User: Here are the two sequences. The target is ribosomal RNA large subunit methyltransferase H from Gammaproteobacteria, possibly only one domain of it.
Target: MRISLISAANRMPDWVNSAVKDYQQRLGKDIQLQIVDIPLNKRGKNANITKFMEKEGQLMLRAAKSSDHLIALDVKGTRLSTEKMSAKFNDFLHQGVNIALLMGGPEGLSEQCKQACKTHWSLSDLTLPHPLARVLVTEQIYRCWSILHGHPYHK
Starting binder, an 87-residue minibinder: GFEENVKLIRLIVRFLIHLGELSEALDKKDEKAFKKTAKKAKSYFDEAKKELKKVKNSELKKMAKKTLKKGSKEFKKLEKKFKKLFS

Computed backbone of the complex, before any changes:
């Protein structure tokens, strides 16, 4: 199964990317995590935030494959236990379904992205800085994988 | 250094994950799971604070301090809810 983490985000520091890559490399052959970044438009003093969000969102949707199951990552989404999230990943594996996780910029996901995503998940009750959110998402994917394979990491 | 930065962000992430598990344990009214998870969350929080002292990157320090402060407030809130539920 392919999971694409599609983010509206600026370049991350190397230590963030290293933390993400470490989890990414620990995943077994049955889950392939891909990181796809959509550059943010600069939010200047007179920036039209709605237009920037719409443009970034269109690029995010184009980065997803037409057959992907789209999941919006949103603090207002459904909060799932790690066990329930792992069970849903297992269902997607058995269905042969690939996943695109959409993570918005500073203002969140555009309405177009939210409407395109039939599934909306929350991975934290806290609004997090993007560097932490990125590492959190990748850790959660690995934690779900460890549950599916009985690996002691999840404990 | 680079190594300390990676270690700190991982510790913060683990702390945040266990806060979510605490909230879930409260929703399920699972006293045993809450107590076990709270010990883990406290350990990761304490380790993160210790590792934060070693980090020199100012941007990371600022982000970490802010996040740990928010997380600590949430942890205390969850502990108060736990005591109220099981008192």
């Amino acid at each position: 199964m392919r999971i694409s983490l599609i983010s509206a985000a600026n370049r991350m520091p190397d230590w963030v990317n290293s933390a993400v890559k470490d989890y990414q490399q620990r995943l077994g052959k049955d889950i392939q995590l891909q990181i796809v970044d959509i550059p943010l438009n600069k939010r200047g003093k007179n920036a039209n935030i709605t237009k920037f969000m719409e443009k970034e969102g269109q690029l995010m949707l184009r980065a997803a494959k037409s057959s992907d199951h789209l999941i919006a990552l949103d603090v207002k989404g459904t909060r799932l236990s790690t066990e329930k999230m792992s069970a849903k990943f297992n269902d997607f594996l058995h269905q042969g379904v690939n996943i695109a996780l959409l993570m918005g910029g500073p203002e969140g996901l555009s309405e177009q992205c939210k409407q395109a995503c039939k599934t909306h998940w929350s991975l934290s009750d806290l609004t997090l800085p993007h560097p932490l959110a990125r590492v959190l998402v990748t850790e959660q994917i690995y934690r779900c994988w460890s549950i599916l394979h009985g690996h002691p990491y999840h404990k | 250094g680079f190594e300390e930065n990676v270690k700190l962000i991982r510790l913060i992430v683990r702390f945040l994950i266990h806060l979510g598990e605490l909230s879930e344990a409260l929703d399920k009214k699972d006293e045993k799971a809450f107590k076990k998870t709270a010990k883990k969350a406290k350990s990761y929080f304490d380790e993160a604070k210790k590792e934060l002292k070693k980090v020199k990157n100012s941007e990371l320090k600022k982000m970490a301090k802010k996040t740990l402060k928010k997380g600590s407030k949430e942890f205390k809130k969850l502990e108060k809810k736990f005591k109220k539920l099981f008192s």
Where on the target does the binder sit?

Advisor: In the model, the binder's first helix does most of the work. F2, N5, V6 and I9 gather around the target's W15, with F2 also touching D14 and S18. I12, V13, L16 and I17 follow a mostly nonpolar stretch from L128 to L136, and I17 reaches Q140 and R143. R10 forms a salt bridge with the target's D22, and E24 hydrogen-bonds to S81. The third helix adds L60 against W15, and M63 and T67 near P129, P131 and L132. All of this is computed: the poses are models, and each change in binding reflects how a structure prediction model scores the variant's interface, not a measurement.

User: Let's begin with I17F. I17 is on helix 1 and touches the target's L136, Q140 and R143. What does a larger, aromatic side chain do there?

Advisor: Predicted affinity stays about the same, so the starting design remains the current lead and I17 is kept. F17 still rests against Q140 and R143 but no longer contacts L136. Both side chains are nonpolar, which may be why the swap matters so little.

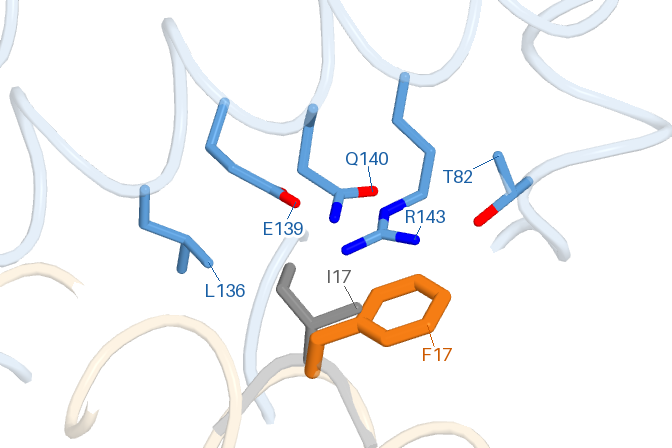
Close-up of I17F, with the old side chain in gray, the new one in orange and the target's L136, E139, Q140 and R143 among the residues in blue. In every panel, a dashed line is a polar contact in that particular model; the text counts only contacts that most of the models share.

User: The next round pairs N5L on helix 1 with N57D in a loop. N5 lies against the target's W15, and N57 only grazes it. How does the pair fare?

Advisor: It is expected to be a much weaker binder, and neither mutation is kept. The model doesn't settle on a reliable placement for this variant, so its new contacts can't be read. N5L trades a polar side chain for a greasy one beside W15, while N57D adds a negative charge nearby. Either could be at fault, and nothing here separates them.

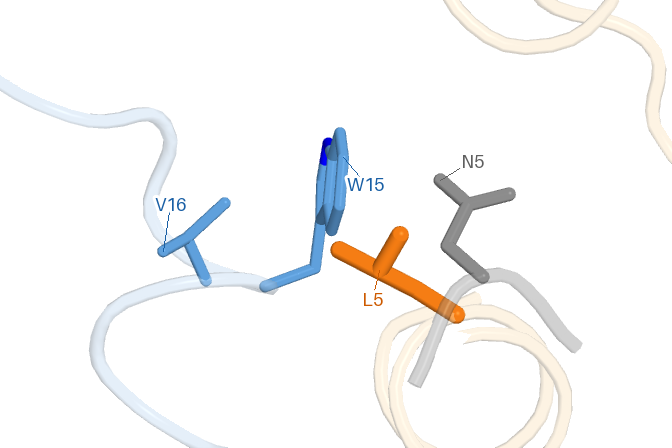
N5L laid onto the earlier design's pose, with the target's W15 and V16.

User: Now I12V plus M63Q. I12 on helix 1 and M63 on helix 3 both touch the target's L132, and M63 also meets P129 and P131. What happens when one is trimmed and the other made polar?

Advisor: The pair is predicted to destabilize the complex severely, so I12 and M63 both stay. Again the modelled pose is too uncertain to compare contacts. M63Q puts a polar group where the target offers prolines and a leucine, a plausible mismatch, but I12V came with it and may share the blame.

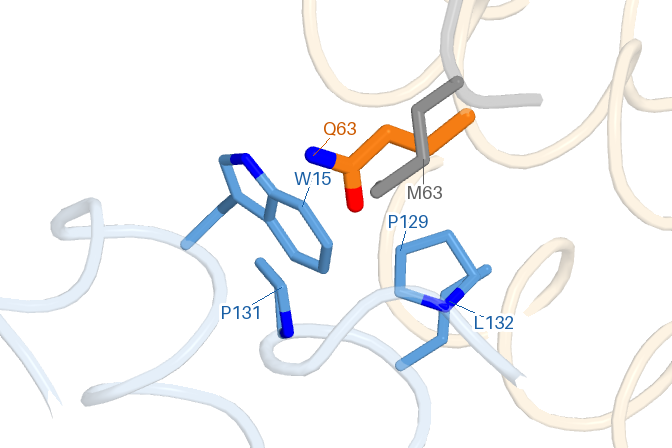
Close-up of M63Q, with the target's W15, P129, P131 and L132.

User: What about L16F with N57Y? L16 is on helix 1 against the target's L128, and N57 is the loop residue that grazes W15.

Advisor: This pair is predicted to bind worse, and the current lead is unchanged. F16 gains a contact with L126 while keeping L128, and the binder's E74 now touches L126 too. Y57 still only grazes W15, and I17 loses its contact with R143. The bulkier ring at 16 may disturb its neighbors, though N57Y can't be ruled out as the cause.

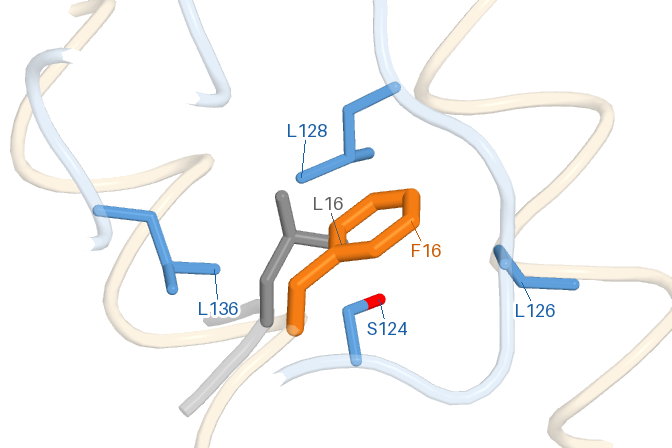
Close-up of L16F, with the target's S124, L126, L128 and L136.

User: E24D next. E24 hydrogen-bonds to the target's S81 but sits near E83, which is also negative. Does a shorter acid change anything?

Advisor: Yes, there is a predicted gain in binding, and E24D joins the current lead. D24 still touches S81, though without the hydrogen bond, and now forms a salt bridge with the target's R79. Its closeness to E83 is no longer seen. The likely reason is charge: the acid now has a positive partner instead of a negative neighbor.

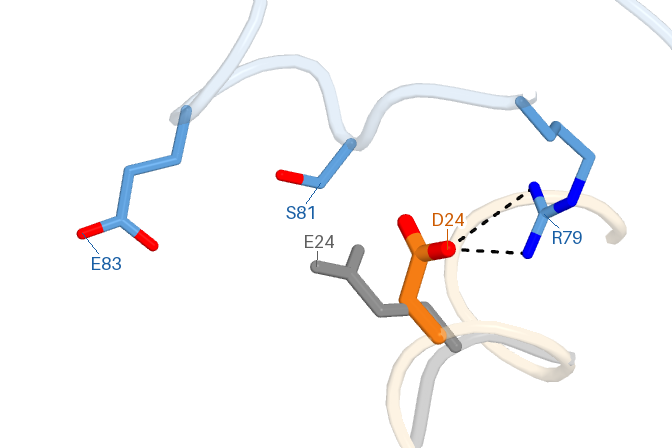
Close-up of E24D, with the target's R79, S81 and E83.

User: Back to position 16, with L16A on its own. In the current lead, L16 touches the target's L128 and L136. Can a small side chain do the job?

Advisor: Not as well: predicted affinity decreases, and L16 is retained. A16 makes only slight contact with S124, L126 and L136. S23 picks up a hydrogen bond to the target's D125, but that doesn't make up the difference. Alanine is probably too small to fill the space leucine occupies against these nonpolar residues.

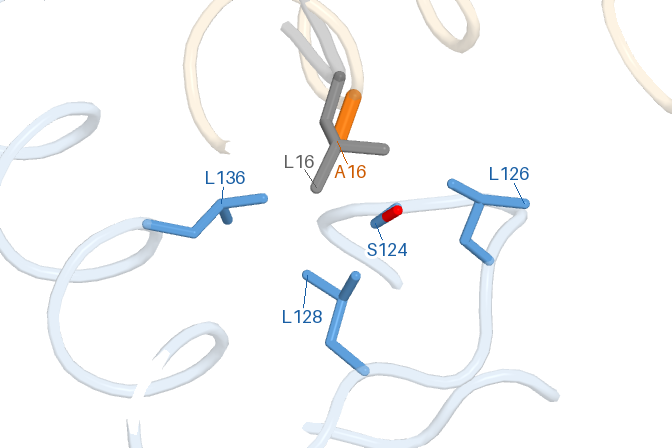
Close-up of L16A, with the target's S124, L126, L128 and L136.

User: Then F2N, near the start of helix 1. F2 lies against the target's D14, W15 and S18. What does replacing a large aromatic ring with a small polar side chain do?

Advisor: It is expected to be a much stronger binder, and F2N is carried forward. N2 still touches W15, and its side chain hydrogen-bonds to W15's backbone and to S18. Farther along, R14 gains a salt bridge with the target's E139. A likely reason is polarity: asparagine can hydrogen-bond with this part of the target, which phenylalanine's side chain can't do.

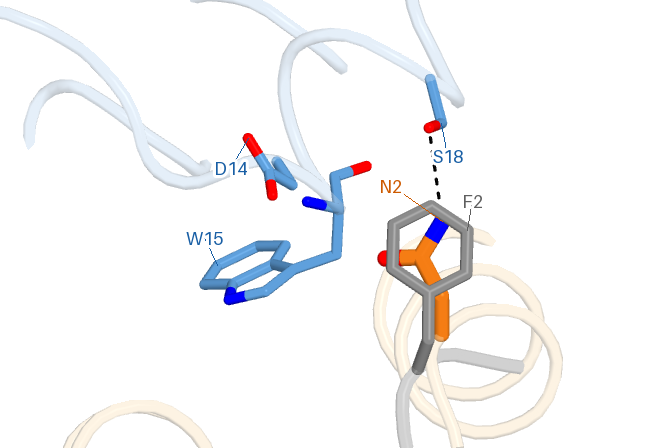
Close-up of F2N, with the target's D14, W15 and S18.

User: R10V now. R10 has a salt bridge with the target's D22 but also sits close to R26, another positive charge. What does losing the arginine cost?

Advisor: No clear change in binding is predicted, so R10 stays. V10 barely reaches A19 and Y23, and the salt bridge is gone. R14 also loses its salt bridge with E139 and its hydrogen bond to Y153, while G20's backbone gains a hydrogen bond to R79. On contacts alone a loss would seem likely, so they don't explain this result.

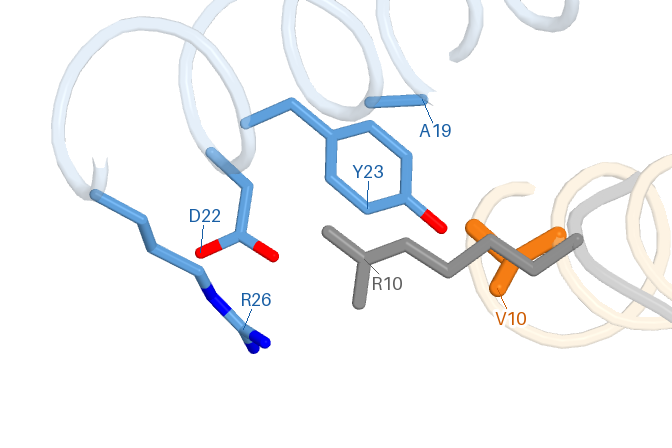
Close-up of R10V, with the target's A19, D22, Y23 and R26.

User: This round joins G20T and S23A, toward the far end of helix 1. G20 only brushes the target's R79, while S23 touches R79 and hydrogen-bonds to D125. Is that a good trade?

Advisor: The pair is predicted to stabilize the complex, and both mutations enter the current lead. T20 contacts R79 properly and its side chain hydrogen-bonds to the backbone of L123. A23 keeps R79 but gives up the bond to D125. Nearby, E21 now touches S81 and hydrogen-bonds to T82's backbone, and D24 forms a salt bridge with K84. T20's added contacts are a reasonable explanation, but the two mutations were never separated.

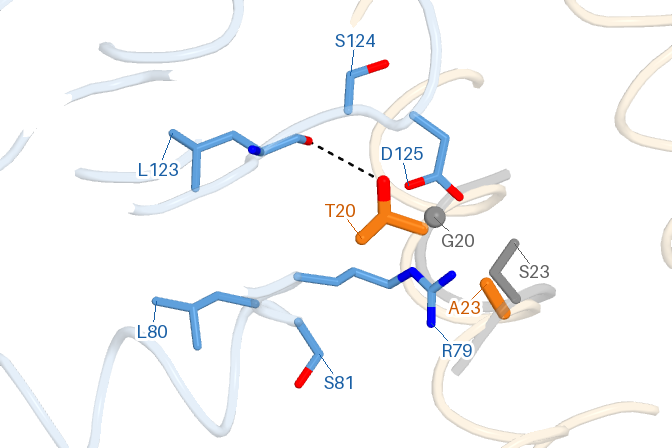
Close-up of G20T and S23A, with the target's R79, L80, S81, L123, S124 and D125.

User: V6L plus E21L? V6 touches the target's W15 and A19, and E21 hydrogen-bonds to T82.

Advisor: A large predicted loss, so V6 and E21 remain. L6 leaves W15 and leans on A19 and D22 instead. L21 still touches S81 but has no hydrogen bonds to T82, as expected of a nonpolar side chain. Other contacts shift as well: N5 loses W15, I9 loses L132 and R10 loses its contact with D22. Which mutation does the greater harm isn't known.

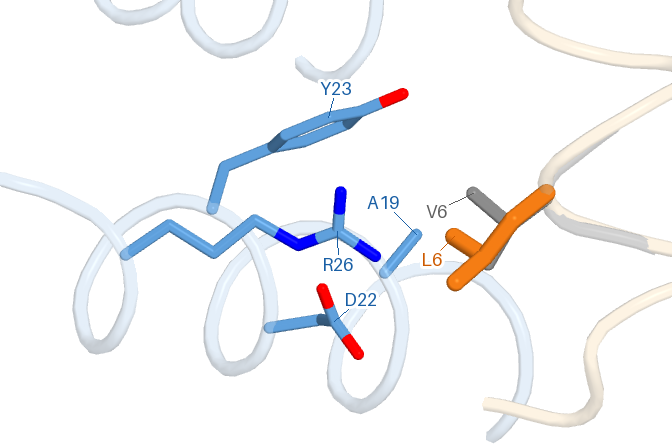
V6L, with the old binder laid onto the new pose, and the target's A19, D22, Y23 and R26.

User: Position 16 again, this time L16V, a modest trim. L16 still rests on the target's L128 and L136. Is valine enough?

Advisor: It seems so: predicted affinity is about level with the current lead, which keeps L16. V16 holds on to L136 and swaps L128 for L126, while R10 loses its contact with D22. Valine is smaller than leucine but still offers a nonpolar surface, which may be sufficient here.

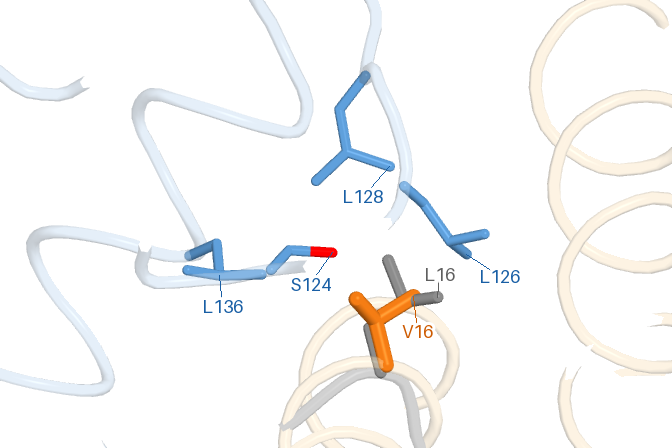
Close-up of L16V, with the target's S124, L126, L128 and L136.

User: H18Y next. H18 on helix 1 only grazes the target's R143. Would tyrosine reach it better?

Advisor: It does reach it, yet it is predicted to bind no better and no worse, so H18 stays. Y18 rests against R143 and hydrogen-bonds to it. Those new contacts would suggest an improvement, and the model gives no sign of why none appears.

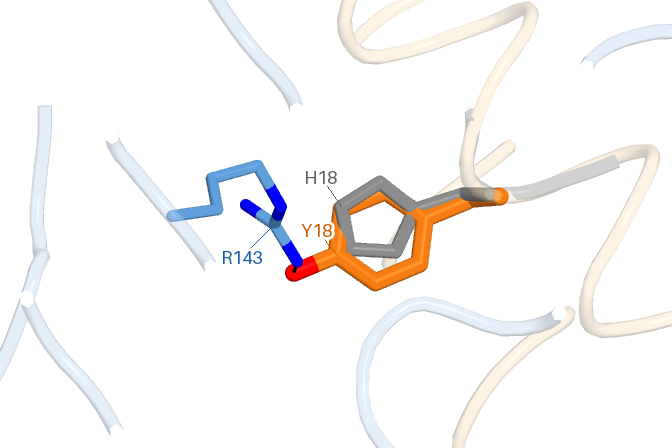
Close-up of H18Y, with the target's R143.

User: Now I9A with E21N. I9 touches the target's W15, L132 and V135, and E21 touches S81 and hydrogen-bonds to T82. What do a smaller side chain and a neutral one do?

Advisor: Together they are expected to be a stronger binder, and both are carried forward. A9 keeps only W15, and I12 loses its contact with L132. N21 repeats E21's contacts, including both hydrogen bonds to T82. Elsewhere, N2 gains D14 and R14 touches E139, though R14 also nears the positively charged R143. The smaller residue at 9 may let the helix settle better, but that is a guess, and the pair can't be split.

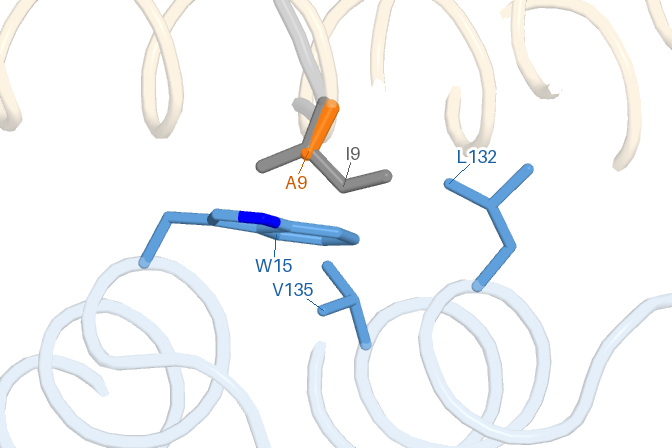
Close-up of I9A, with the target's W15, L132 and V135.

User: What about D27W? D27, late in helix 1, has a salt bridge with the target's R79.

Advisor: Predicted binding hardly moves, and D27 is kept. W27 finds no lasting contact with the target, so the salt bridge is lost with nothing in its place, and D24 no longer touches K84. T20 and A23 also contact R79 in the current lead, so D27's charge may be partly dispensable.

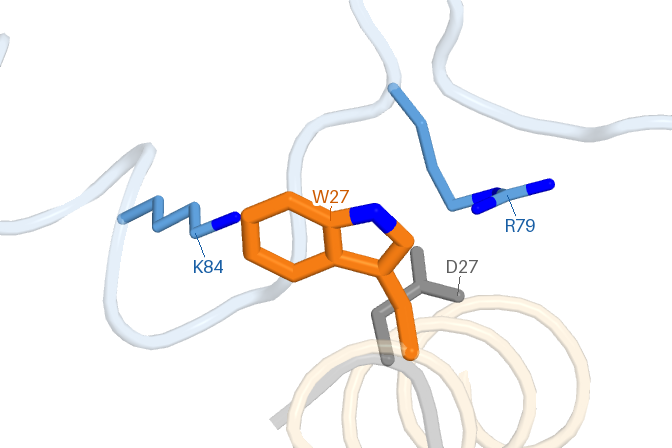
Close-up of D27W, with the target's R79 and K84.

User: L16I plus N21E, then. That reshapes the side chain facing the target's L128 and L136, and puts the acid back beside S81 and T82.

Advisor: The two together are predicted to be neutral, so L16 and N21 stay. I16 keeps L136 but not L128. E21 makes the same contacts as N21, hydrogen bonds to T82 included, and D24 loses its touch on K84. Both acid and amide can hydrogen-bond, which may be why either is tolerated at 21, unless the two mutations offset each other.

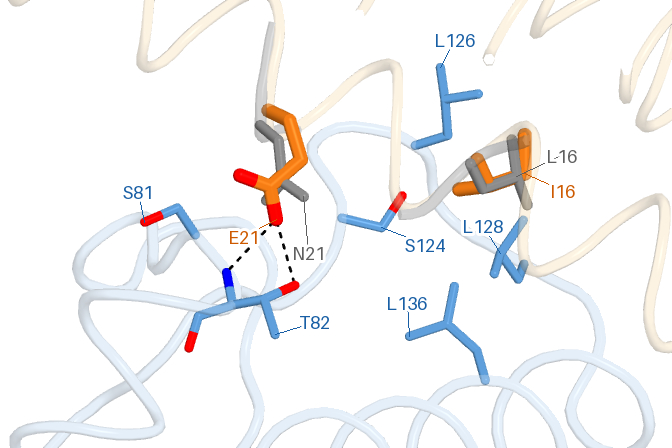
Close-up of L16I and N21E, with the target's S81, T82, S124, L126, L128 and L136.

User: And V13A? V13 sits mid-helix against the target's V135, L136 and E139.

Advisor: This one is expected to bind about as well as the current lead, so V13 stays. A13 still touches the same three residues, and A9 gains V135. With those contacts kept, the smaller side chain apparently costs little.

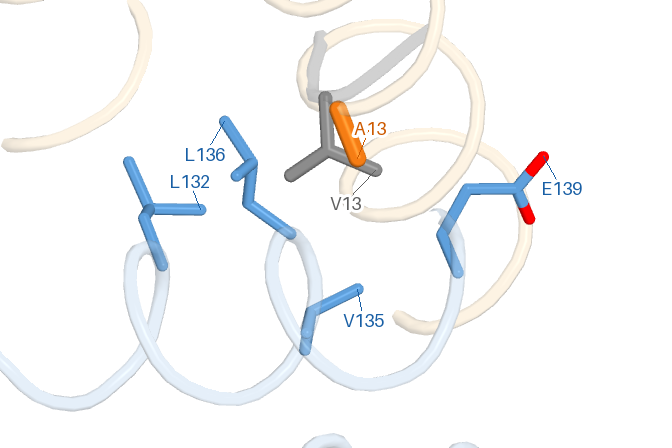
Close-up of V13A, with the target's L132, V135, L136 and E139.

User: So which design comes out on top, and what does it look like?

Advisor: The best is the lead that carries F2N, I9A, G20T, E21N, S23A and E24D, and it is expected to be a far stronger binder than the start.
Final design: GNEENVKLARLIVRFLIHLTNLADALDKKDEKAFKKTAKKAKSYFDEAKKELKKVKNSELKKMAKKTLKKGSKEFKKLEKKFKKLFS

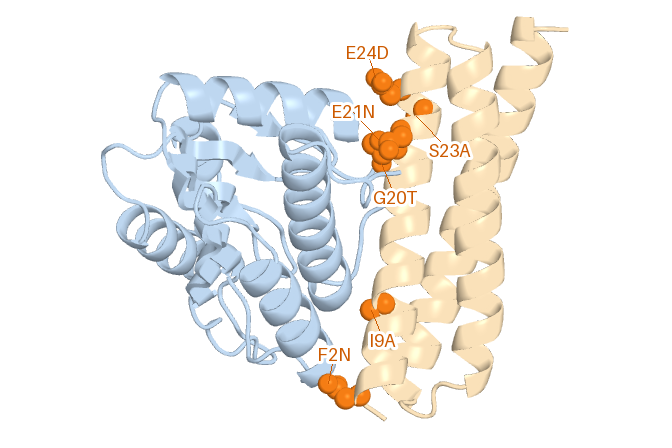
The whole final complex, with the target in pale blue, the binder in pale orange and the side chains that differ from the start as orange spheres.

User: What does this target want from a binder, then?

Advisor: The predictions favor a first helix that changes character along its length. Near the target's W15 and S18, position 2 favors a small polar side chain that can hydrogen-bond, the clearest single lesson here. Position 9 appears to accept alanine, though that came with E21N. N5 and V6 are best left alone, since the pairs that altered them fared badly.

Along L128 to L136, position 16 favors a mid-sized nonpolar side chain: leucine and valine do equally well, isoleucine looks similar, alanine is too small, and phenylalanine did worse in a pair. Positions 13 and 17 are more forgiving. I12 and M63 face the same nonpolar patch, and the pair that made 63 polar lost heavily.

Toward R79, S81, T82 and K84, the predictions favor polar and acidic side chains: aspartate at 24, a hydrogen-bonding residue at 21, and probably threonine at 20. Leucine at 21 is a risk, though it was tried only alongside V6L.

Finally, an added contact isn't always a gain: H18Y gained a hydrogen bond without improving predicted binding, and R10V and D27W lost salt bridges without weakening it.